Interviewer: A tryptophan on a strand stands out in this site, on an ArsR family transcriptional regulator from Actinomycetes. The binder is an antibody Fv, numbered sequentially along each chain.

The target: MSASAGLSPAATRDTQDLAKVLRVIADPVRLQLIALLADAPDQEACVCDLVEGTGLTQPTISHHLKKIHEVGLLDRERRGVWVYYRLRDGAMDAVAQQFSALGRPGA

The starting heavy and light chains: VH: QVQLQQPGTDLVKPGASVKLSCKASGYDFDDFQMHWVKQRPGQGLEWIGNIYPDDSEINQNEKFKNKATLTVDKSSSTAYMHLSSLTSEDSAVYYCAILYNIYFYWGQGTTLTVSS VL: DIVMTQSQKFMSTSVGDRVSVTCKASQNVGKRLAWYQQKPGQSPKALIYSATNRRSGVPDRFTGSGSGTDFTLTISDVQSEDLTEYFCEQLDPLPLTFGGGTKLEIK

Predicted complex (target, then binder):
Amino acid sequence: MSASAGLSPAATRDTQDLAKVLRVIADPVRLQLIALLADAPDQEACVCDLVEGTGLTQPTISHHLKKIHEVGLLDRERRGVWVYYRLRDGAMDAVAQQFSALGRPGA
Amino acid sequence: QVQLQQPGTDLVKPGASVKLSCKASGYDFDDFQMHWVKQRPGQGLEWIGNIYPDDSEINQNEKFKNKATLTVDKSSSTAYMHLSSLTSEDSAVYYCAILYNIYFYWGQGTTLTVSS
Amino acid sequence: DIVMTQSQKFMSTSVGDRVSVTCKASQNVGKRLAWYQQKPGQSPKALIYSATNRRSGVPDRFTGSGSGTDFTLTISDVQSEDLTEYFCEQLDPLPLTFGGGTKLEIK
């Protein structure tokens, strides 16, 4: 379809990417996990620490972290038997800037 | 609920190979690493290695590097451990186990006997 | 490799007693330690994870304590079904290593 003839491809891609991120983080558990990571030393924690901090099960925590990771907000690393997740530097600021930009006139 | 099914016994001759199986159910097989552990009668437990089903990444105890090969079949939710060049020192109970809810859930173990 | 030492291979006790099983790591493992019970002919059963946390369904008479290198499993009010083998395991770093086990026997 040619419905986007009046819009730039970059603007259309930016809103699609932003919508994916917003859909993922529109979840109170996922926001809680992001906040716990942000407050952790070096903004990272193992799944074991996040289980302790939330009282949720490992499968539930792992599912949510996988979803957050898939939209590019986290790094992850296997250390021994544990997976460590880290909030990427500036990732939440980038989302906030993209969201704020929607409410402003063009550049 | 998490369940790991292993055959109860296997009898093999020295020099042969065997493929031990561990069928998983009650959880998302692709999301949790599978571990293998050896226990000889009256002796302690030895960790053999683990495998991540999603990308087949393996960590293995150097002691077992040339003895054991770990694989998974995601479509059947089954993990396998291939043991080669069997000797009497390989006679043991072999467990599969997963780290689920921050502790290991264990299969019932397969008793392997290597006998001439 | 981290050596996990349970210095008492056998301990004699009576029903109703309080007994403590010890485990020492050759290096600091933090709280990344588990305690298992293993009855003859059975697979191991987790009792304690993260050194001090009781697995759901495990009786309160089982208590884990310690961190770093020195760990203790305490069984208060020993029952006849507790007269079996206990071992510790460190869960980071790889390779995973186990204590040699402590068998509780009737006095």

What surrounds that tryptophan?

Designer: It is the target's W82. The site also takes in G80 and V81 in a loop, R78, R79, V83 and Y84 on strands, and C48, V51, E52, Q58 and P59 in helices. Every structure here is computed, as is every verdict on whether binding rises, falls or holds.

Interviewer: Might the light L91G/L96F candidate be expected to bind more poorly?

Designer: Yes, far poorer binding is expected. In CDR-L3, light L91 rests against the target's W82 and light L96 against its V81. The candidate has no reliable pose, so I can only infer that glycine leaves a hole, that phenylalanine crowds the valine, or both.

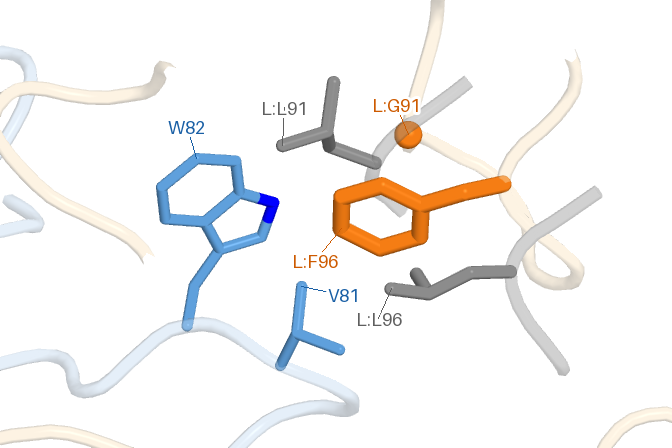
Light L91G/L96F by the target's V81 and W82, with old side chains gray, new ones orange and target residues blue. These views use one predicted model apiece and draw its polar contacts as dashes; the discussion ignores those that don't recur across predictions.

Interviewer: Were the binder to carry light L94W, how would it fare?

Designer: Likely on par with the running best, still the starting design. The leucine touches the target's G80, and the larger ring reaches V81 too. Light L91 and D92 gain contacts, but heavy Q33 and I102 lose some, so the changes may cancel. The leucine stays.

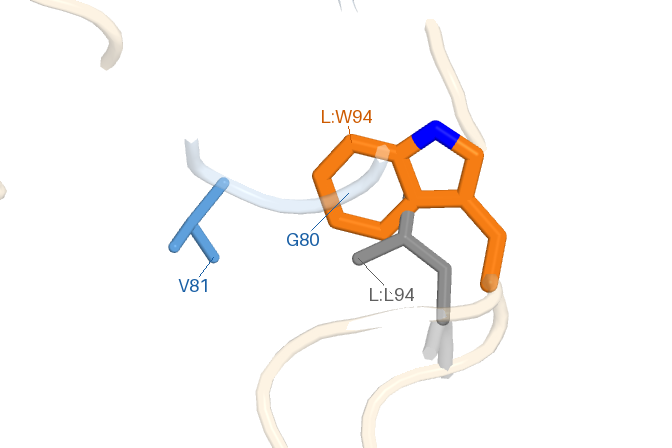
Light L94W beside the target's G80 and V81.

Interviewer: Does heavy Y100F/I102M with light D92Q favour binding or disfavour it?

Designer: It strongly disfavours it, by prediction. Heavy Y100 in CDR-H3 lies on the target's P59, heavy I102 nestles among C48, V51, Q58 and W82, and light D92 also meets W82. The substitutions look mild, yet no trustworthy pose emerges to show which one matters.

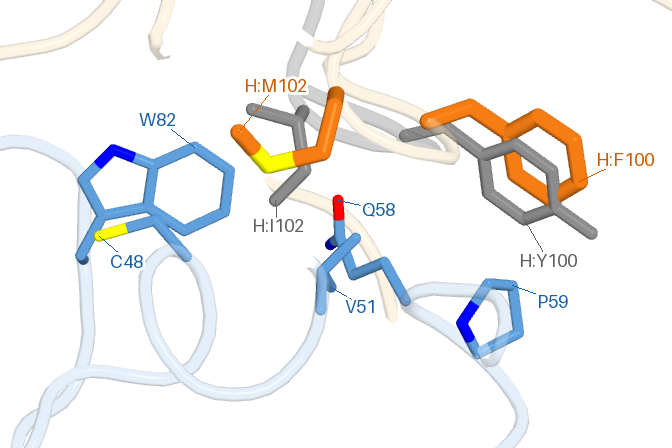
Heavy Y100F/I102M near the target's C48, V51, Q58, P59 and W82.

Interviewer: Might heavy Y100D with light D92P weaken binding?

Designer: Yes, the prediction is much worse, with no dependable pose. Aspartate removes the ring over the target's P59, while proline could distort CDR-L3 beside W82. This candidate cannot separate the two.

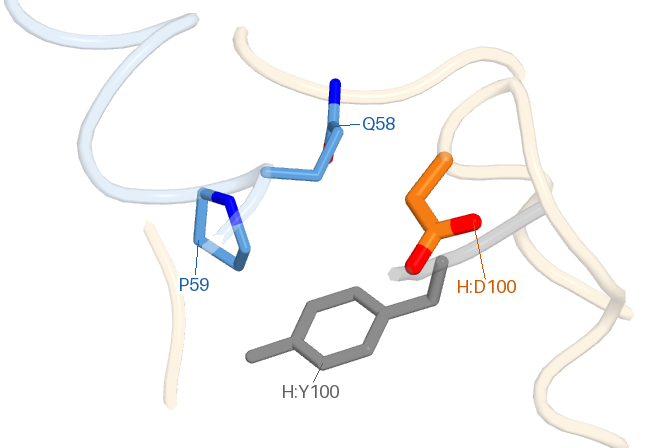
Heavy Y100D near the target's Q58 and P59.

Interviewer: How would heavy D54Y/E57N/L99Y fare?

Designer: Likely far worse than the running best. Heavy D54 and E57, in CDR-H2, form salt bridges with the target's R78, and both lose their charge. Heavy L99, against the target's V81 and W82, becomes bulkier. Lost attraction and crowding are both plausible, but the complex is too uncertain to tell.

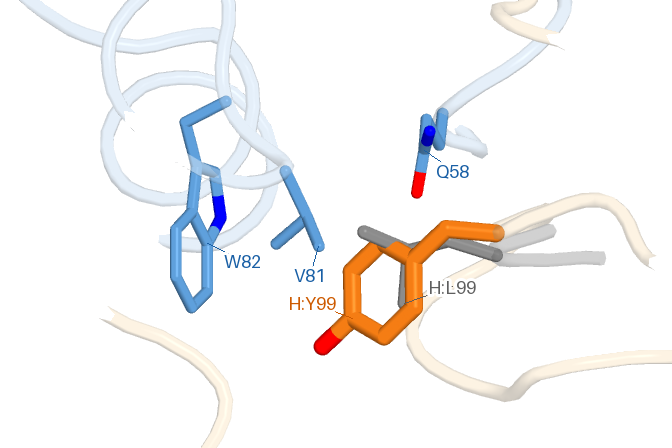
Heavy L99Y by the target's Q58, V81 and W82.

Interviewer: Does heavy Y52W favour binding?

Designer: It is predicted to, and becomes the running best. The tyrosine in CDR-H2 lies against the target's R78, while the tryptophan keeps that contact and extends to V81 and V83. Heavy H35 now meets V81 too, though heavy I102 stops packing on Q58. This lone substitution earns the credit, probably because the wider ring covers both the arginine and the hydrophobic valines.

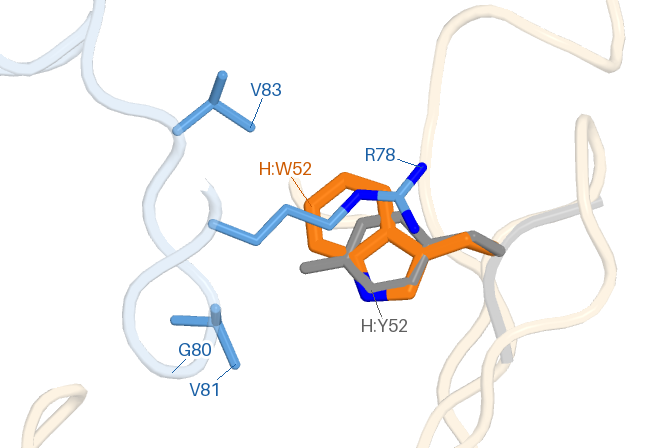
Heavy Y52W with the target's R78, G80, V81 and V83.

Interviewer: Might heavy Y100D/N101D with light N53K bind more poorly?

Designer: No; predicted binding is similar, and none of it is kept. Heavy D100 gives up the target's P59 and hydrogen-bonds to Q58 through its backbone. Heavy N101 touches T57 and bonds to Q58, whereas D101 touches V47 and bonds to Q58 and S62. Light 53, in CDR-L2, trades a hydrogen bond to the target's E52 for simple packing. Heavy F32 and I102 lose contacts, perhaps offsetting any gain.

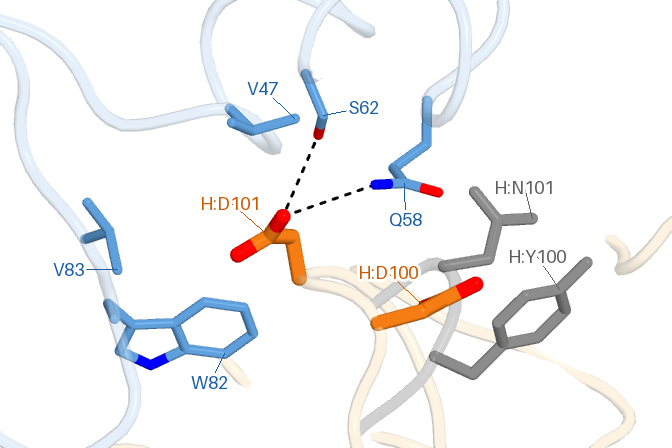
Heavy Y100D/N101D near the target's V47, Q58 and S62, with the old binder laid onto the new pose.

Interviewer: And were the binder to carry heavy F32V/W52N?

Designer: It would likely fall far below the running best. Heavy F32 in CDR-H1 covers the target's Q58 and P59, and heavy W52 spans R78, V81 and V83. No convincing pose is found, presumably because the smaller side chains leave too much of that surface bare.

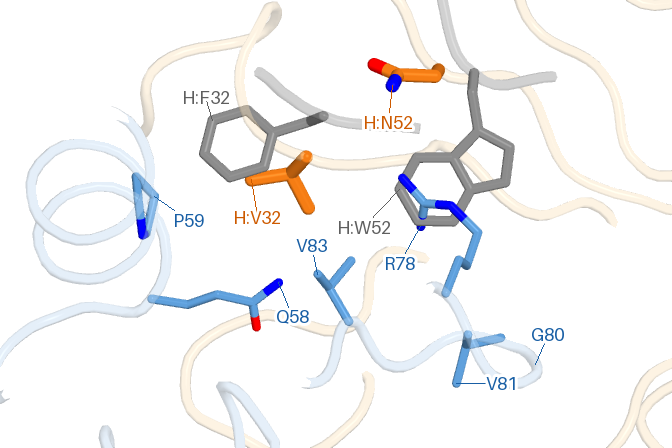
Heavy F32V/W52N near the target's Q58, P59, R78, V81 and V83.

Interviewer: Which way does heavy N101D/I102G with light N53K push binding?

Designer: Upward, in the model, so all three join the running best. Light K53 replaces the hydrogen bond to the target's E52 with a salt bridge. Heavy D101 keeps only the backbone bond to Q58. Heavy I102 packs against C48, V51 and W82, whereas glycine just grazes W82.

Interviewer: How can less packing help?

Designer: Glycine may let CDR-H3 settle more comfortably, while lysine complements the glutamate. But N101D and N53K give no net gain in their earlier combination, so context seems to matter, and no substitution is isolated.

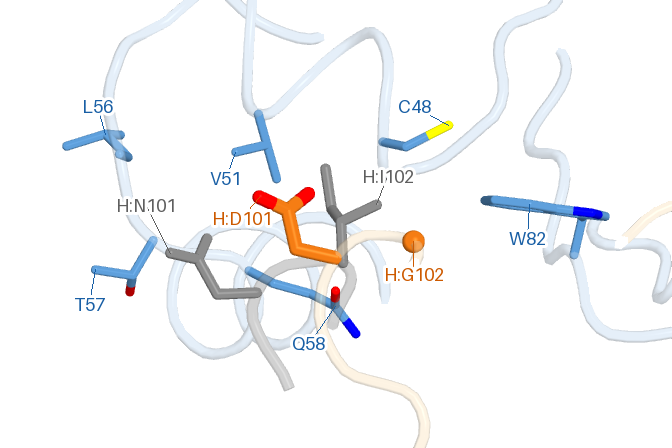
Heavy N101D/I102G near the target's C48, V51, T57, Q58 and W82.

Interviewer: Might heavy D54T/D55T be expected to bind more poorly?

Designer: Yes, far poorer binding is expected. Both aspartates form salt bridges with the target's R78, and the threonines offer only hydrogen bonds. New contacts between heavy D101 and the target's C48 do not compensate. I infer that the arginine wants negative charge nearby, beyond a merely polar partner.

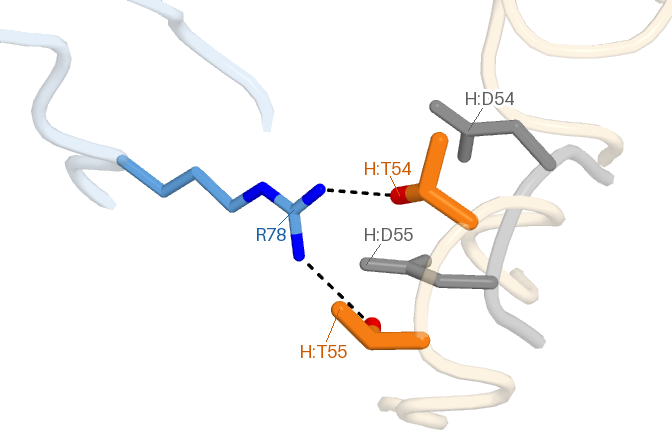
Heavy D54T/D55T beside the target's R78.

Interviewer: How would heavy Y100D with light R32F compare?

Designer: Likely better, and it becomes the running best. Light R32 in CDR-L1 lies on the target's W82 and hydrogen-bonds to Y84; phenylalanine keeps only the W82 contact. Heavy D100 leaves P59 and merely brushes Q58, while heavy D101 gains packing on V51. An aromatic ring may suit the tryptophan better, though the pair shares the credit. Y100D has now appeared in worse, similar and better candidates, so its partners seem to matter.

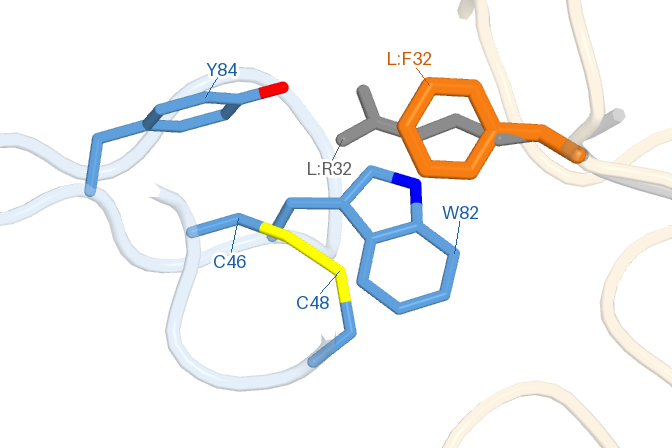
Light R32F with the target's C46, C48, W82 and Y84.

Interviewer: Does heavy F29A with light V29I/F32R favour binding?

Designer: It is computed to disfavour it. Neither position 29 holds a steady target contact, before or after. Light R32 stays on the target's W82 and regains the bond to Y84, but heavy D101 loses V51. Restoring a hydrogen bond is evidently not enough here.

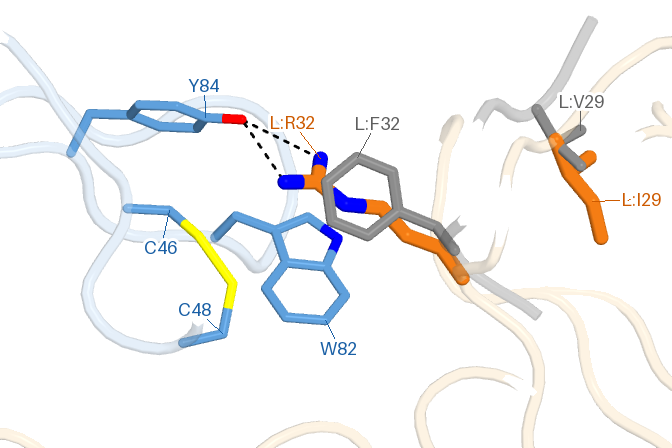
Light V29I/F32R near the target's C46, C48, W82 and Y84.

Interviewer: Might heavy P53V/S56G with light F32R bind more poorly?

Designer: Yes, poorer binding is expected. Light R32 again touches the target's W82 and bonds to Y84. The heavy positions have no lasting contact in either form, so the contacts don't explain the drop. Losing the ring could matter, as could loosening CDR-H2.

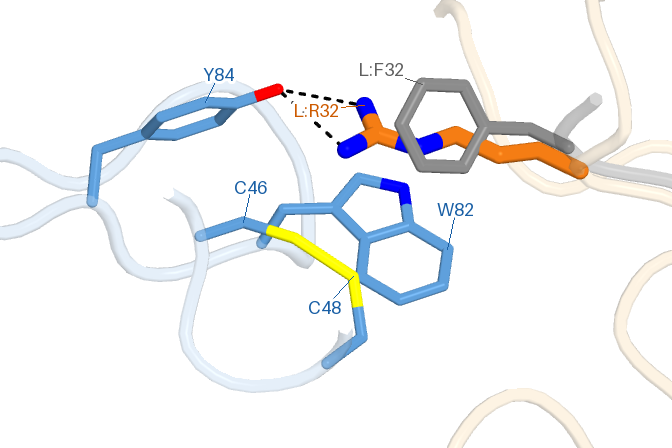
Light F32R by the target's W82 and Y84.

Interviewer: Were it just heavy F29A with light F32R?

Designer: Likely worse than the running best. Heavy 29 stays clear of the target, and the arginine adds its Y84 bond beside W82. Meanwhile heavy F32 loses the target's P59 and heavy D101 loses V51. Each return to arginine comes with other substitutions, so the case against it is only suggestive.

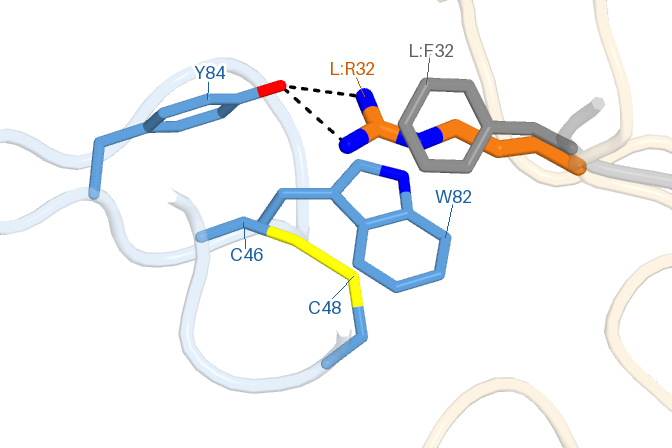
Light F32R near the target's C48, W82 and Y84.

Interviewer: Does heavy D55Y/E57R/L99V help or hinder?

Designer: The prediction is that it hinders badly, leaving no credible pose. Two acidic partners of the target's R78 disappear, one replaced by a positive charge that could repel it. Valine also shortens heavy 99, which rests on the target's V81. This fits the arginine's apparent need for acids, without singling out a cause.

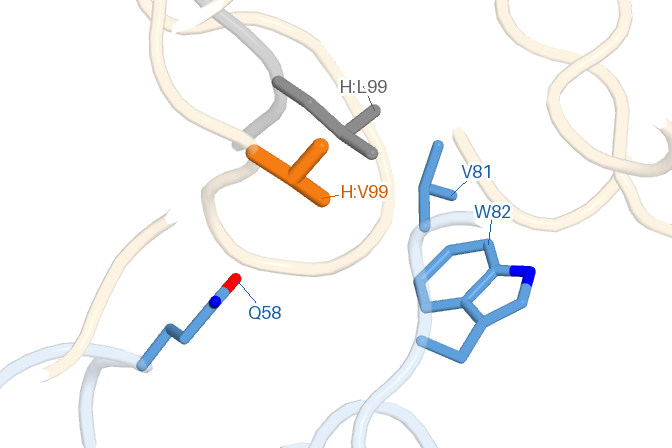
Heavy L99V near the target's Q58, V81 and W82.

Interviewer: Might heavy F29A alone bind more poorly?

Designer: Yes, it is expected to. Neither side chain steadily touches the target, yet heavy F32 again loses the target's P59, and heavy D101 its V51. The phenylalanine probably supports CDR-H1 from within. Its loss could also account for the drop in the other F29A candidates, which weakens the case against light R32.

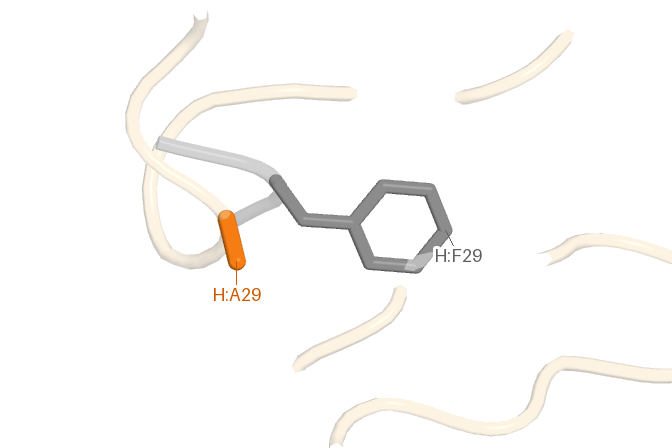
Heavy F29A, with the old binder laid onto the new pose and no target residue close enough to draw.

Interviewer: How would heavy D28Q fare?

Designer: Likely on par with the running best, which stays unchanged. This CDR-H1 position makes no regular target contact as aspartate or glutamine, and unlike its neighbour it seems to tolerate a change.

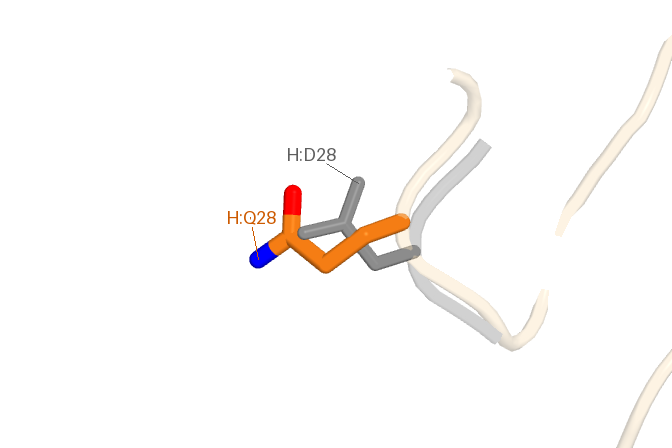
Heavy D28Q, with no target residue close enough to draw.

Interviewer: Which design comes out best overall?

Designer: The one with heavy Y52W/Y100D/N101D/I102G and light R32F/N53K. It is predicted to bind far better than the start, with a confidently modelled interface.

Its sequences: VH: QVQLQQPGTDLVKPGASVKLSCKASGYDFDDFQMHWVKQRPGQGLEWIGNIWPDDSEINQNEKFKNKATLTVDKSSSTAYMHLSSLTSEDSAVYYCAILDDGYFYWGQGTTLTVSS VL: DIVMTQSQKFMSTSVGDRVSVTCKASQNVGKFLAWYQQKPGQSPKALIYSATKRRSGVPDRFTGSGSGTDFTLTISDVQSEDLTEYFCEQLDPLPLTFGGGTKLEIK

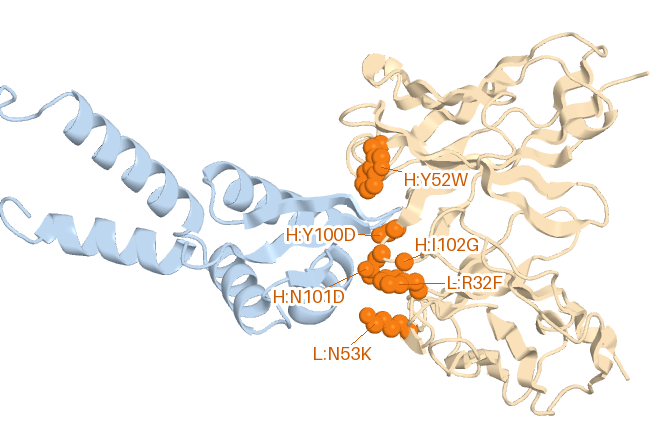
The whole final complex, target pale blue and binder pale orange, with side chains that differ from the start as orange spheres.

Interviewer: So what does this target want from a binder?

Designer: The predictions favour a hydrophobic surround for the target's V81 and W82. Light F32, L91 and D92 meet the tryptophan, while light L96 and heavy H35 and L99 meet the valine, whose backbone bonds to heavy Q33. The best-isolated gain is tryptophan at heavy 52, spanning the target's R78, V81 and V83.

They also favour complementary charge: acids in CDR-H2 for the target's R78, with heavy D55 and E57 forming the final salt bridges, and light K53 for its E52. Heavy F32 covers the target's Q58 and P59, and heavy D101 meets Q58 and V51. Aspartate at heavy 100 and 101, glycine at heavy 102, and light F32 and K53 are supported only in combination.

Avoid stripping the acids around R78, shrinking the rings at heavy 32 and 52 together, or remodelling light 91 and 96 together. And keep heavy F29, since a residue can support predicted binding without touching the target.